Reading a nanobody interface on a MarR family regulator

The target is a DNA-binding MarR family transcriptional regulator from Actinomycetes. The binding site spans helices and a loop, mixing hydrophobic surface with charged side chains, many of them acidic.

Target sequence: MQDDPAAGPAAELSVLLGPLRRKVLRRSRELAGLPDLPEAQVELLRLLAERGPLTPSQLAATLRLARSTISNLLRTTGAAGLTERAPGGGDLRVVSVSATAAALTLLARYDRASATTVASAAARLSAEERASLPALVAVVGRLLEVLDAEDGSRGEDDRAPGPMSDLGRRTR

Starting nanobody: QLQLVESGGGLVQAGGSMRLSCAASGAIYGKAMGWHRQAPGKQRELVAAIFSALPRYDDSVKGRFTISRDNTKNTVYLQMNSLKVEDTAVYYCARSKYFGSDPRYWGQGTQVTVSS

The two are predicted to dock like this:
């Protein structure tokens, strides 16, 4: 079907995201000697690093996992020193969870290994292909912004300052 | 609301070095952090940005400036070496959601003055 709305470069990109992510992760672990943490634990830690402290209910809702799965993840990551309890938002019976400094250090190691892996692969591309990477990054960033706006994921961290705080940057 | 506070600016002779710091009141992990500068009568321009472990630099500062981050301290740094008079500007810390996105948060700025 030549006019299939799921065809074209955007659809092609969508089917490449999974394989790309998996290959980068595998190679990063192998080359950098990273801990072989289950993906669910890494995703929990990233969410807490970005938006913590969060309650187990908030974690379950955001990650779309059962409460029992969250409890197990928190027990395991807590025993490893990667998560810790924090006072809930004013209610002592509500327990929030935060990522520890050790977790942030571990995530930085993951991120560095991933960046090194991709940079190494990119060095084997042609000069023309490498020259296209900045535009690719910009487009992917724009897609992420559009997807955030569509699902209402414009969190408080994403709010722009008022218009007056941008006056020094005005282009006219 | 997230606040960004720059420090470390001041007067330095050409050829000298200076390190700027940007303390964030909240988490910076997963966000693109950057330094911009505005010289008198000029538009604000990107100097350096960092997302995760990947820095990006304006051509005018490559090899002289180094951006880094410490996510445990929610702090971003700009090490400036081999400073030139044309580096004189107010330097602003900024945070964007993604690499390449327009900044959503700005600091108040710190003056860097390079004398000949």
């Amino acid at each position: 079907m030549q006019d299939d709305p799921a065809a074209g470069p955007a659809a092609e990109l969508s089917v490449l995201l999974g394989p790309l992510r998996r290959k980068v992760l595998r190679r990063s672990r192998e080359l950098a000697g990273l801990p072989d943490l289950p993906e669910a634990q890494v995703e929990l830690l990233r969410l807490l690093a970005e938006r913590g402290p969060l309650t187990p209910s908030q974690l379950a809702a955001t990650l779309r996992l059962a409460r029992s799965t969250i409890s197990n993840l928190l027990r395991t990551t807590g025993a490893a020193g990667l998560t810790e309890r924090a006072p809930g938002g004013g209610d002592l019976r509500v327990v929030s969870v935060s990522a520890t400094a050790a977790a942030l250090t571990l995530l930085a190691r993951y991120d560095r290994a991933s960046a090194t892996t991709v940079a190494s692969a990119a060095a084997r591309l042609s000069a023309e292909e490498r020259a296209s990477l900045p535009a690719l990054v910009a487009v992917v960033g724009r897609l992420l912004e559009v997807l955030d706006a569509e699902d209402g994921s414009r969190g408080e961290d994403d709010r722009a300052p008022g218009p007056m705080s941008d006056l020094g940057r005005r282009t006219r | 609301q997230l606040q960004l506070v720059e420090s470390g600016g001041g007067l330095v002779q050409a050829g000298g070095s200076m390190r700027l710091s940007c303390a964030a009141s909240g988490a910076i992990y997963g966000k693109a952090m950057g330094w911009h500068r505005q010289a008198p009568g000029k538009q604000r321009e990107l100097v350096a940005a960092i997302f995760s472990a990947l820095p990006r630099y304006d051509d005018s500062v490559k090899g002289r400036f180094t951006i880094s981050r410490d996510n445990t301290k929610n702090t971003v740094y700009l090490q400036m070496n081999s400073l030139k008079v044309e580096d004189t500007a107010v330097y602003y810390c900024a945070r964007s959601k993604y690499f390449g996105s327009d900044p959503r948060y700005w600091g108040q700025g710190t003056q860097v003055t390079v004398s000949s």

Every structure and effect described here comes from computational prediction, not from measurement. Numbering runs sequentially along each chain, without an antibody scheme. All mutations are in the binder, and each variant is built on and compared with the working design, the best so far.

1. Q: Ala53 in CDR2 rests against target Arg112, and Arg95 in CDR3 grazes target Asp157. What do p.Ala53Asp and p.Arg95Lys do? A: The pair is predicted to be harmless but no improvement, and is not kept. The pose moves, Asp53 forms a salt bridge with target Arg112, and Lys95 has no lasting partner. An added salt bridge need not bring a net gain.

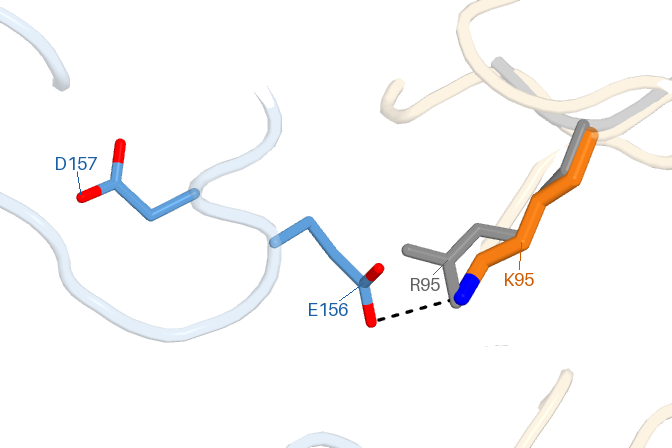
p.Arg95Lys beside target Glu156 and Asp157, with the old side chain gray, the new one orange and target residues blue. In every panel, a dashed line is a polar contact in that particular model; the text goes by what most predictions agree on, which may be fewer bonds.

2. Q: Arg56 in CDR2 brushes target Val137. In CDR3, Tyr98 lies against target Leu144, Glu145 and Asp148, hydrogen-bonding to the last, while Ser101 hydrogen-bonds to Glu145. How do p.Arg56Leu, p.Tyr98Ile and p.Ser101His fare? A: They come out behind in the prediction. No reliable pose emerges, though removing hydroxyls that serve acidic partners is a plausible cost.

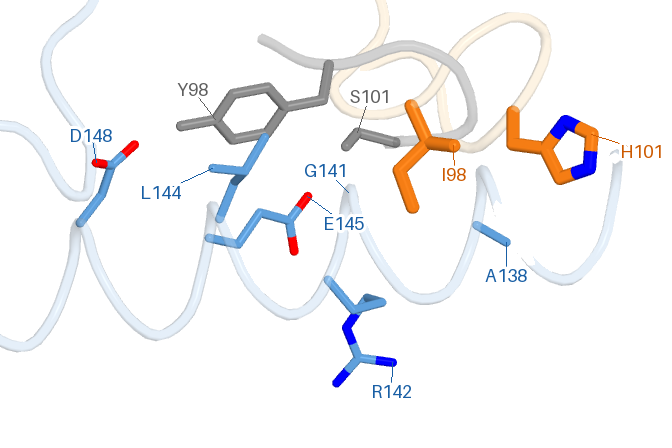
p.Tyr98Ile and p.Ser101His near target Leu144, Glu145 and Asp148.

3. Q: Gly100 in CDR3 has no consistent target contact. What follows from p.Gly100Asp? A: A large predicted gain makes this the working design. Asp100 settles against target Ala138 as the binder repositions, and binder Tyr98 stops packing against target Asp148. The modest new contact hardly explains so much; replacing flexible glycine may also steady the loop.

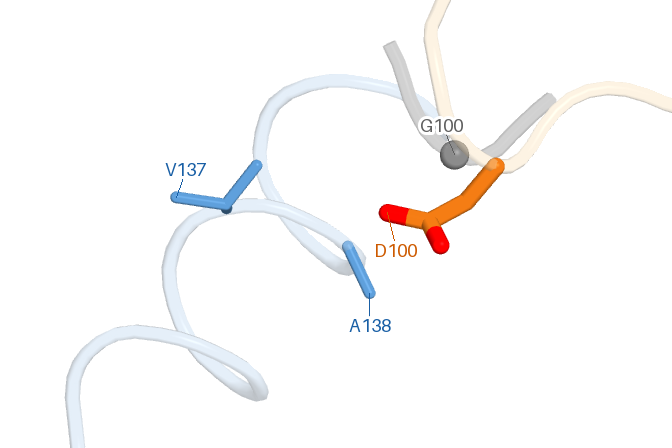
p.Gly100Asp beside target Val137 and Ala138.

4. Q: Ala27 in CDR1 skims target Ala49 and Glu50, Leu54 in CDR2 leans on target Ala115, and Asp102 in CDR3 lacks a regular partner. What about p.Ala27Ser, p.Leu54Val and p.Asp102Pro? A: Predicted affinity rises, and all three carry forward. Ser27 hydrogen-bonds to the target's Ala49 backbone, while Val54 and Pro102 only graze target Ala115 and Glu145, respectively. In the adjusted pose, binder Lys31 bridges to target Glu50, and binder Ser52 and Ala53 gain packing against target Asp111 and Arg112. No single mutation can take the credit.

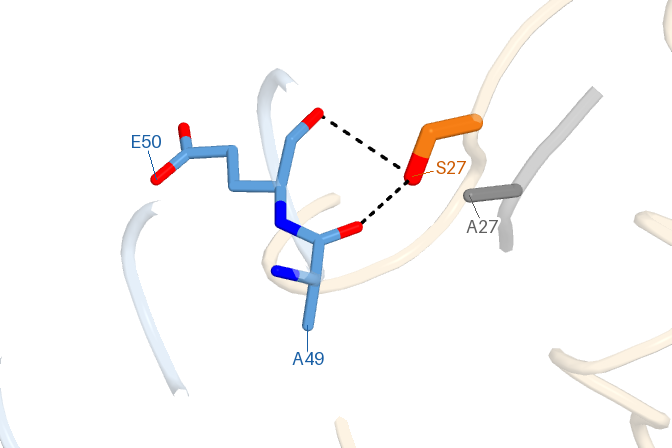
p.Ala27Ser beside target Ala49 and Glu50.

5. Q: Lys31 in CDR1 forms salt bridges with target Glu50 and Asp157. Lys97 in CDR3 bridges to target Asp148 and touches Asp157, while Tyr98 covers target Leu144 and Glu145 and bonds to Asp148. What happens with p.Lys31Arg, p.Lys97Asn and p.Tyr98Met? A: Predicted affinity falls steeply. Met98 packs against target Gly141, Leu144 and Glu145, but Asn97 disengages and Arg31 merely brushes target Asp158. The lost salt bridges and hydrogen bond probably contribute.

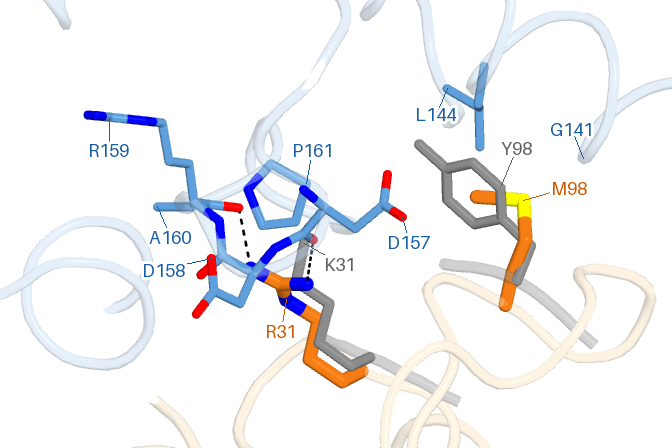
p.Tyr98Met and p.Lys31Arg with target Gly141, Leu144, Asp157 and Asp158.

6. Q: Tyr29 in CDR1 hydrogen-bonds to target Arg46 and nestles among Arg46, Ala49, Glu50 and Leu107. With Lys31 and Tyr98 engaged as before, what do p.Tyr29Glu, p.Lys31His and p.Tyr98Met bring? A: They bring a large predicted loss, with no dependable pose. Adding an acid and weakening a positive charge near target Glu50 may be unfavorable.

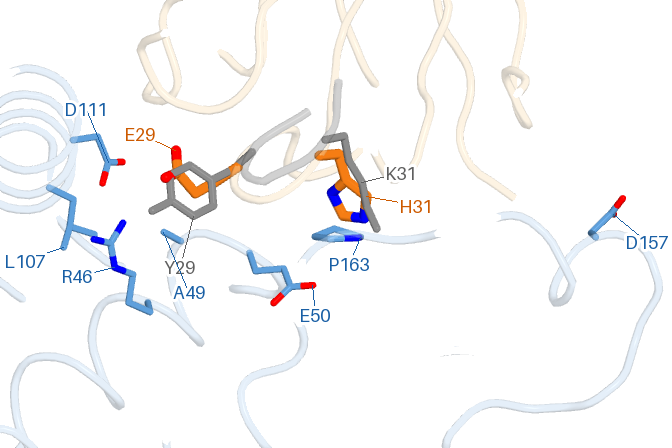
p.Tyr29Glu and p.Lys31His with target Arg46, Glu50, Leu107 and Asp157.

7. Q: Tyr98 contacts target Leu144, Glu145 and Asp148. What does p.Tyr98Gly do alone? A: It is predicted to be very harmful. Gly98 makes no stable contact, and binder Ser52 loses packing against target Asp111 as the pose changes. The tyrosine appears to be an anchor, though glycine may also loosen the loop.

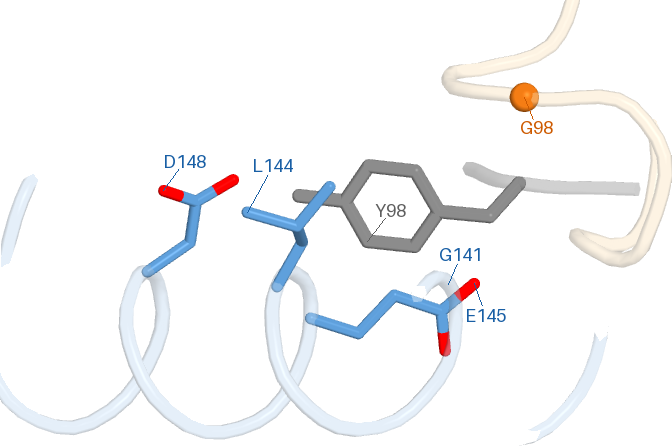
p.Tyr98Gly beside target Gly141, Leu144, Glu145 and Asp148.

8. Q: Ser52 in CDR2 and Ser101 hydrogen-bond to target Asp111 and Glu145, respectively. How do p.Ser52Val and p.Ser101Gln compare? A: They come out far behind in the prediction. Gln101 keeps its hydrogen bond, whereas Val52 only packs against target Asp111, and binder Asp100 leaves target Ala138. Either the missing hydroxyl at 52 or the extra bulk at 101 could be responsible.

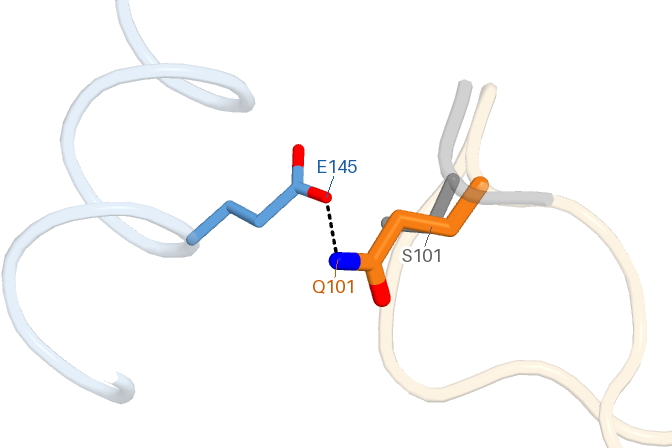
p.Ser101Gln beside target Glu145.

9. Q: Lys31 pairs with target Glu50 and Asp157. What does p.Lys31Arg do by itself? A: Predicted affinity is about unchanged, and lysine stays. Arg31 keeps both salt bridges, suggesting that either positive side chain serves. Variant 5's loss therefore probably involves its other mutations, or the combination.

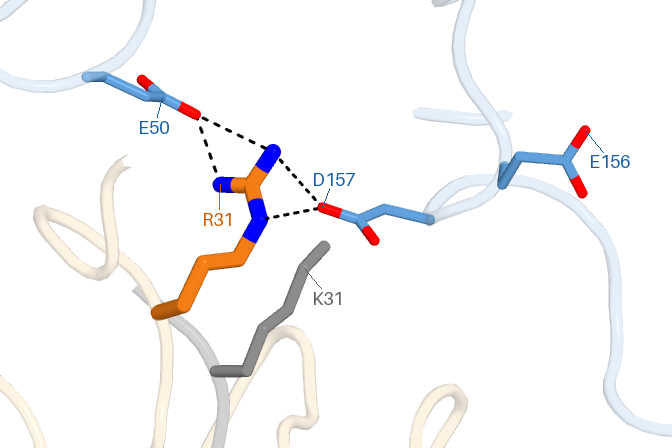
p.Lys31Arg with target Glu50, Glu156 and Asp157.

10. Q: Tyr29 occupies the patch around target Arg46, Arg95 now bridges to target Asp157, and Ser101 bonds to target Glu145. What follows from p.Tyr29Val, p.Arg95Asp and p.Ser101Asn? A: The predicted loss is large, and the binder cannot be placed with confidence. A missing ring and a new acid near the target's acidic loop are possible causes.

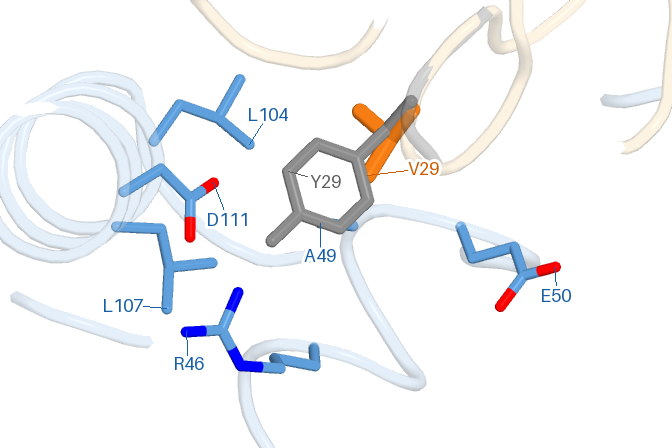
p.Tyr29Val, laid onto the working design's pose, with target Arg46, Ala49, Glu50 and Leu107.

11. Q: Ser27 bonds to the target's Ala49 backbone, and Ala53 touches target Arg112. What about p.Ser27Ala and p.Ala53Val? A: The pair is predicted to be helpful and joins the working design. Ala27 only skims target Ala49 and Glu50, but Val53 reaches target Ala108, Asp111 and Arg112. Broader packing plausibly outweighs the lost hydrogen bond, although neither mutation is tested alone.

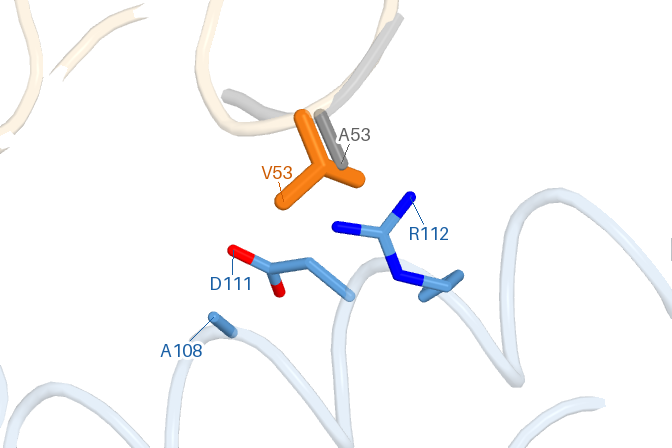
p.Ala53Val beside target Ala108, Asp111 and Arg112.

12. Q: Tyr29 bonds to target Arg46, Lys97 bridges to target Asp148 and Asp158, and Ser101 bonds to target Glu145. How do p.Tyr29Ile, p.Lys97Tyr and p.Ser101Lys fare? A: Predicted affinity falls sharply. Ile29 retains only target Ala49 and Glu50, Tyr97 and Lys101 make glancing contacts, and binder Lys31 loses its bridge to target Glu50. The vanished polar links are the likely cost.

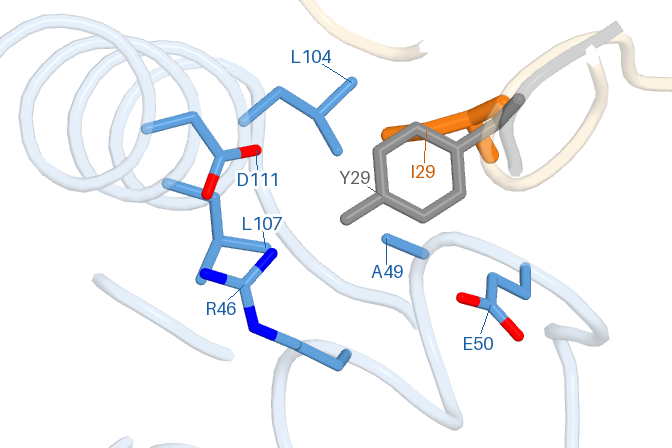
p.Tyr29Ile with target Arg46, Ala49, Glu50 and Leu107.

13. Q: Ser52 bonds to target Asp111, Val53 lies against target Ala108, Asp111 and Arg112, and Tyr105 in CDR3 rests on target Asp158. What do p.Ser52Leu, p.Val53Lys and p.Tyr105Val do? A: This variant comes out far behind in the prediction. Without a trustworthy pose, crowding of the target helix by the longer CDR2 side chains is only a guess.

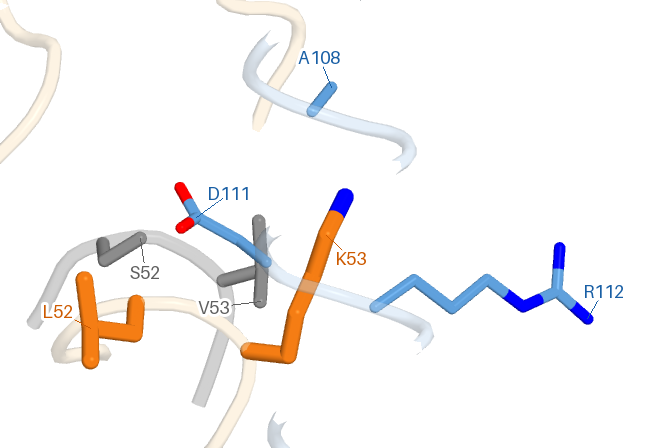
p.Val53Lys and p.Ser52Leu beside target Ala108, Asp111 and Arg112.

14. Q: Tyr29 spans target Arg46, Ala49, Glu50 and Leu107, while Arg95 now just brushes target Asp157 and Asp158. What happens with p.Tyr29Val and p.Arg95Lys? A: The result is a predicted loss. Val29 reaches only target Ala49 and Glu50, and Lys95 finds no regular partner. Since variant 1 tolerates Lys95, the missing tyrosine is the likelier cause.

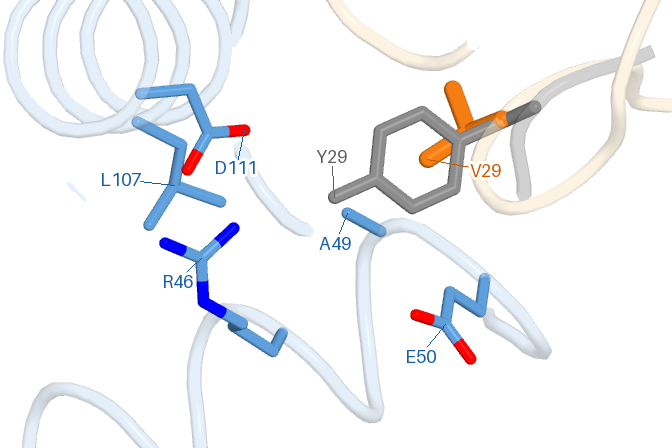
p.Tyr29Val with target Arg46, Ala49, Glu50 and Leu107.

15. Q: Tyr29 and Ser101 hydrogen-bond to target Arg46 and Glu145, respectively. How do p.Tyr29Leu and p.Ser101Asp compare? A: They are predicted to be very harmful. Leu29 touches only target Ala49, Asp101 sits near the similarly charged target Glu145, and binder Lys31 lets go of target Glu50. Repulsion probably compounds the reduced packing.

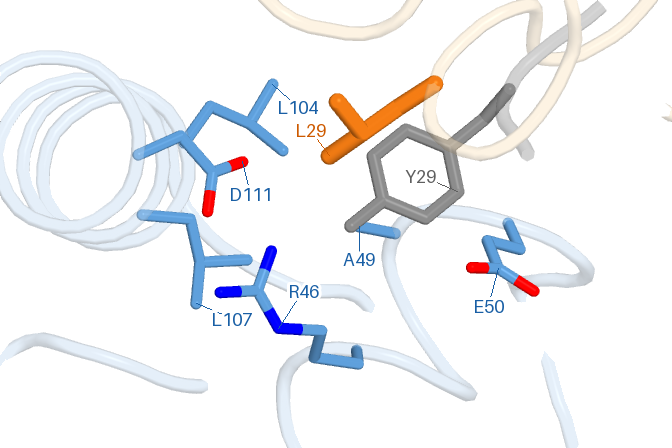
p.Tyr29Leu with target Arg46, Ala49, Glu50 and Leu107.

16. Q: Tyr29 and Tyr98 pack around target Leu107 and Leu144 and bond to target Arg46 and Asp148, respectively. What follows from p.Tyr29Leu and p.Tyr98Leu? A: Predicted affinity falls a long way, and the pose is uncertain. Leucine is hydrophobic, but presumably cannot stand in for a long, flat ring tipped with a hydroxyl.

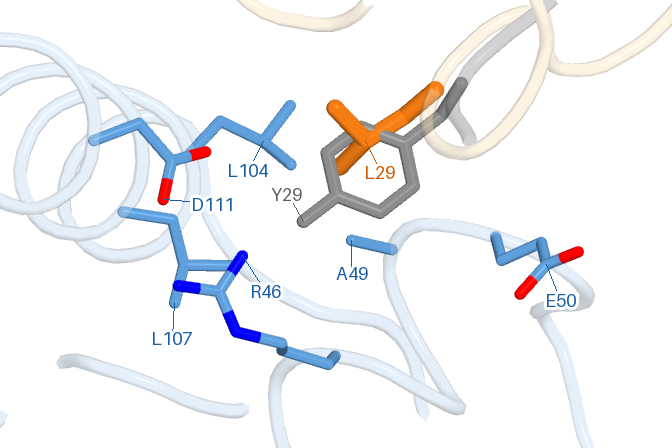
p.Tyr29Leu near target Arg46, Glu50, Leu104 and Leu107.

The best design overall is variant 11, which comes out far ahead of the start in the prediction and has a confidently modelled interface. It carries p.Ala53Val, p.Leu54Val, p.Gly100Asp and p.Asp102Pro, with position 27 back to alanine.

Final nanobody: QLQLVESGGGLVQAGGSMRLSCAASGAIYGKAMGWHRQAPGKQRELVAAIFSVVPRYDDSVKGRFTISRDNTKNTVYLQMNSLKVEDTAVYYCARSKYFDSPPRYWGQGTQVTVSS

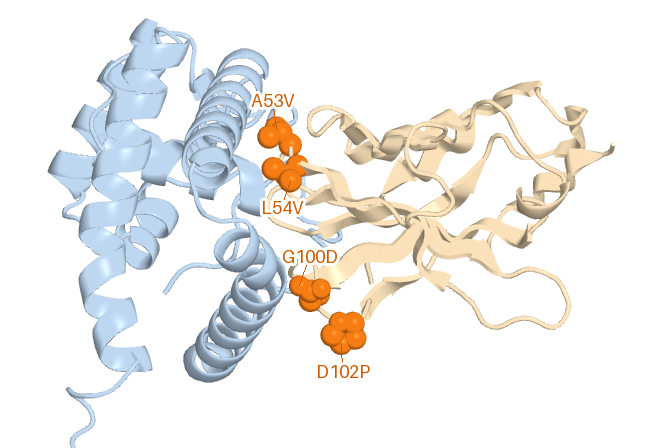
The final complex, with the target pale blue, the binder pale orange and side chains that differ from the start as orange spheres.

The predictions favor tyrosines at binder positions 29 and 98, each combining helix packing with a hydrogen bond, to target Arg46 and Asp148 respectively. They favor positive charges facing the target's acids: lysine or arginine at 31 for Glu50, and lysine at 97 for Asp148 and Asp158. Small hydroxyl side chains at 52 and 101 suit target Asp111 and Glu145. Valine fits at 53, and aspartate is strongly preferred to glycine at 100. Binder Thr72, in the framework, and Tyr105 add packing whose worth is not separately tested.

The predictions argue against smaller aliphatic replacements for Tyr29 or Tyr98, removing the positive charges at 31 and 97, enlarging Ser52 or Ser101, and placing an acid beside target Glu145. Only positions 31, 98 and 100 are mutated alone, so the remaining preferences are inferred from combined changes.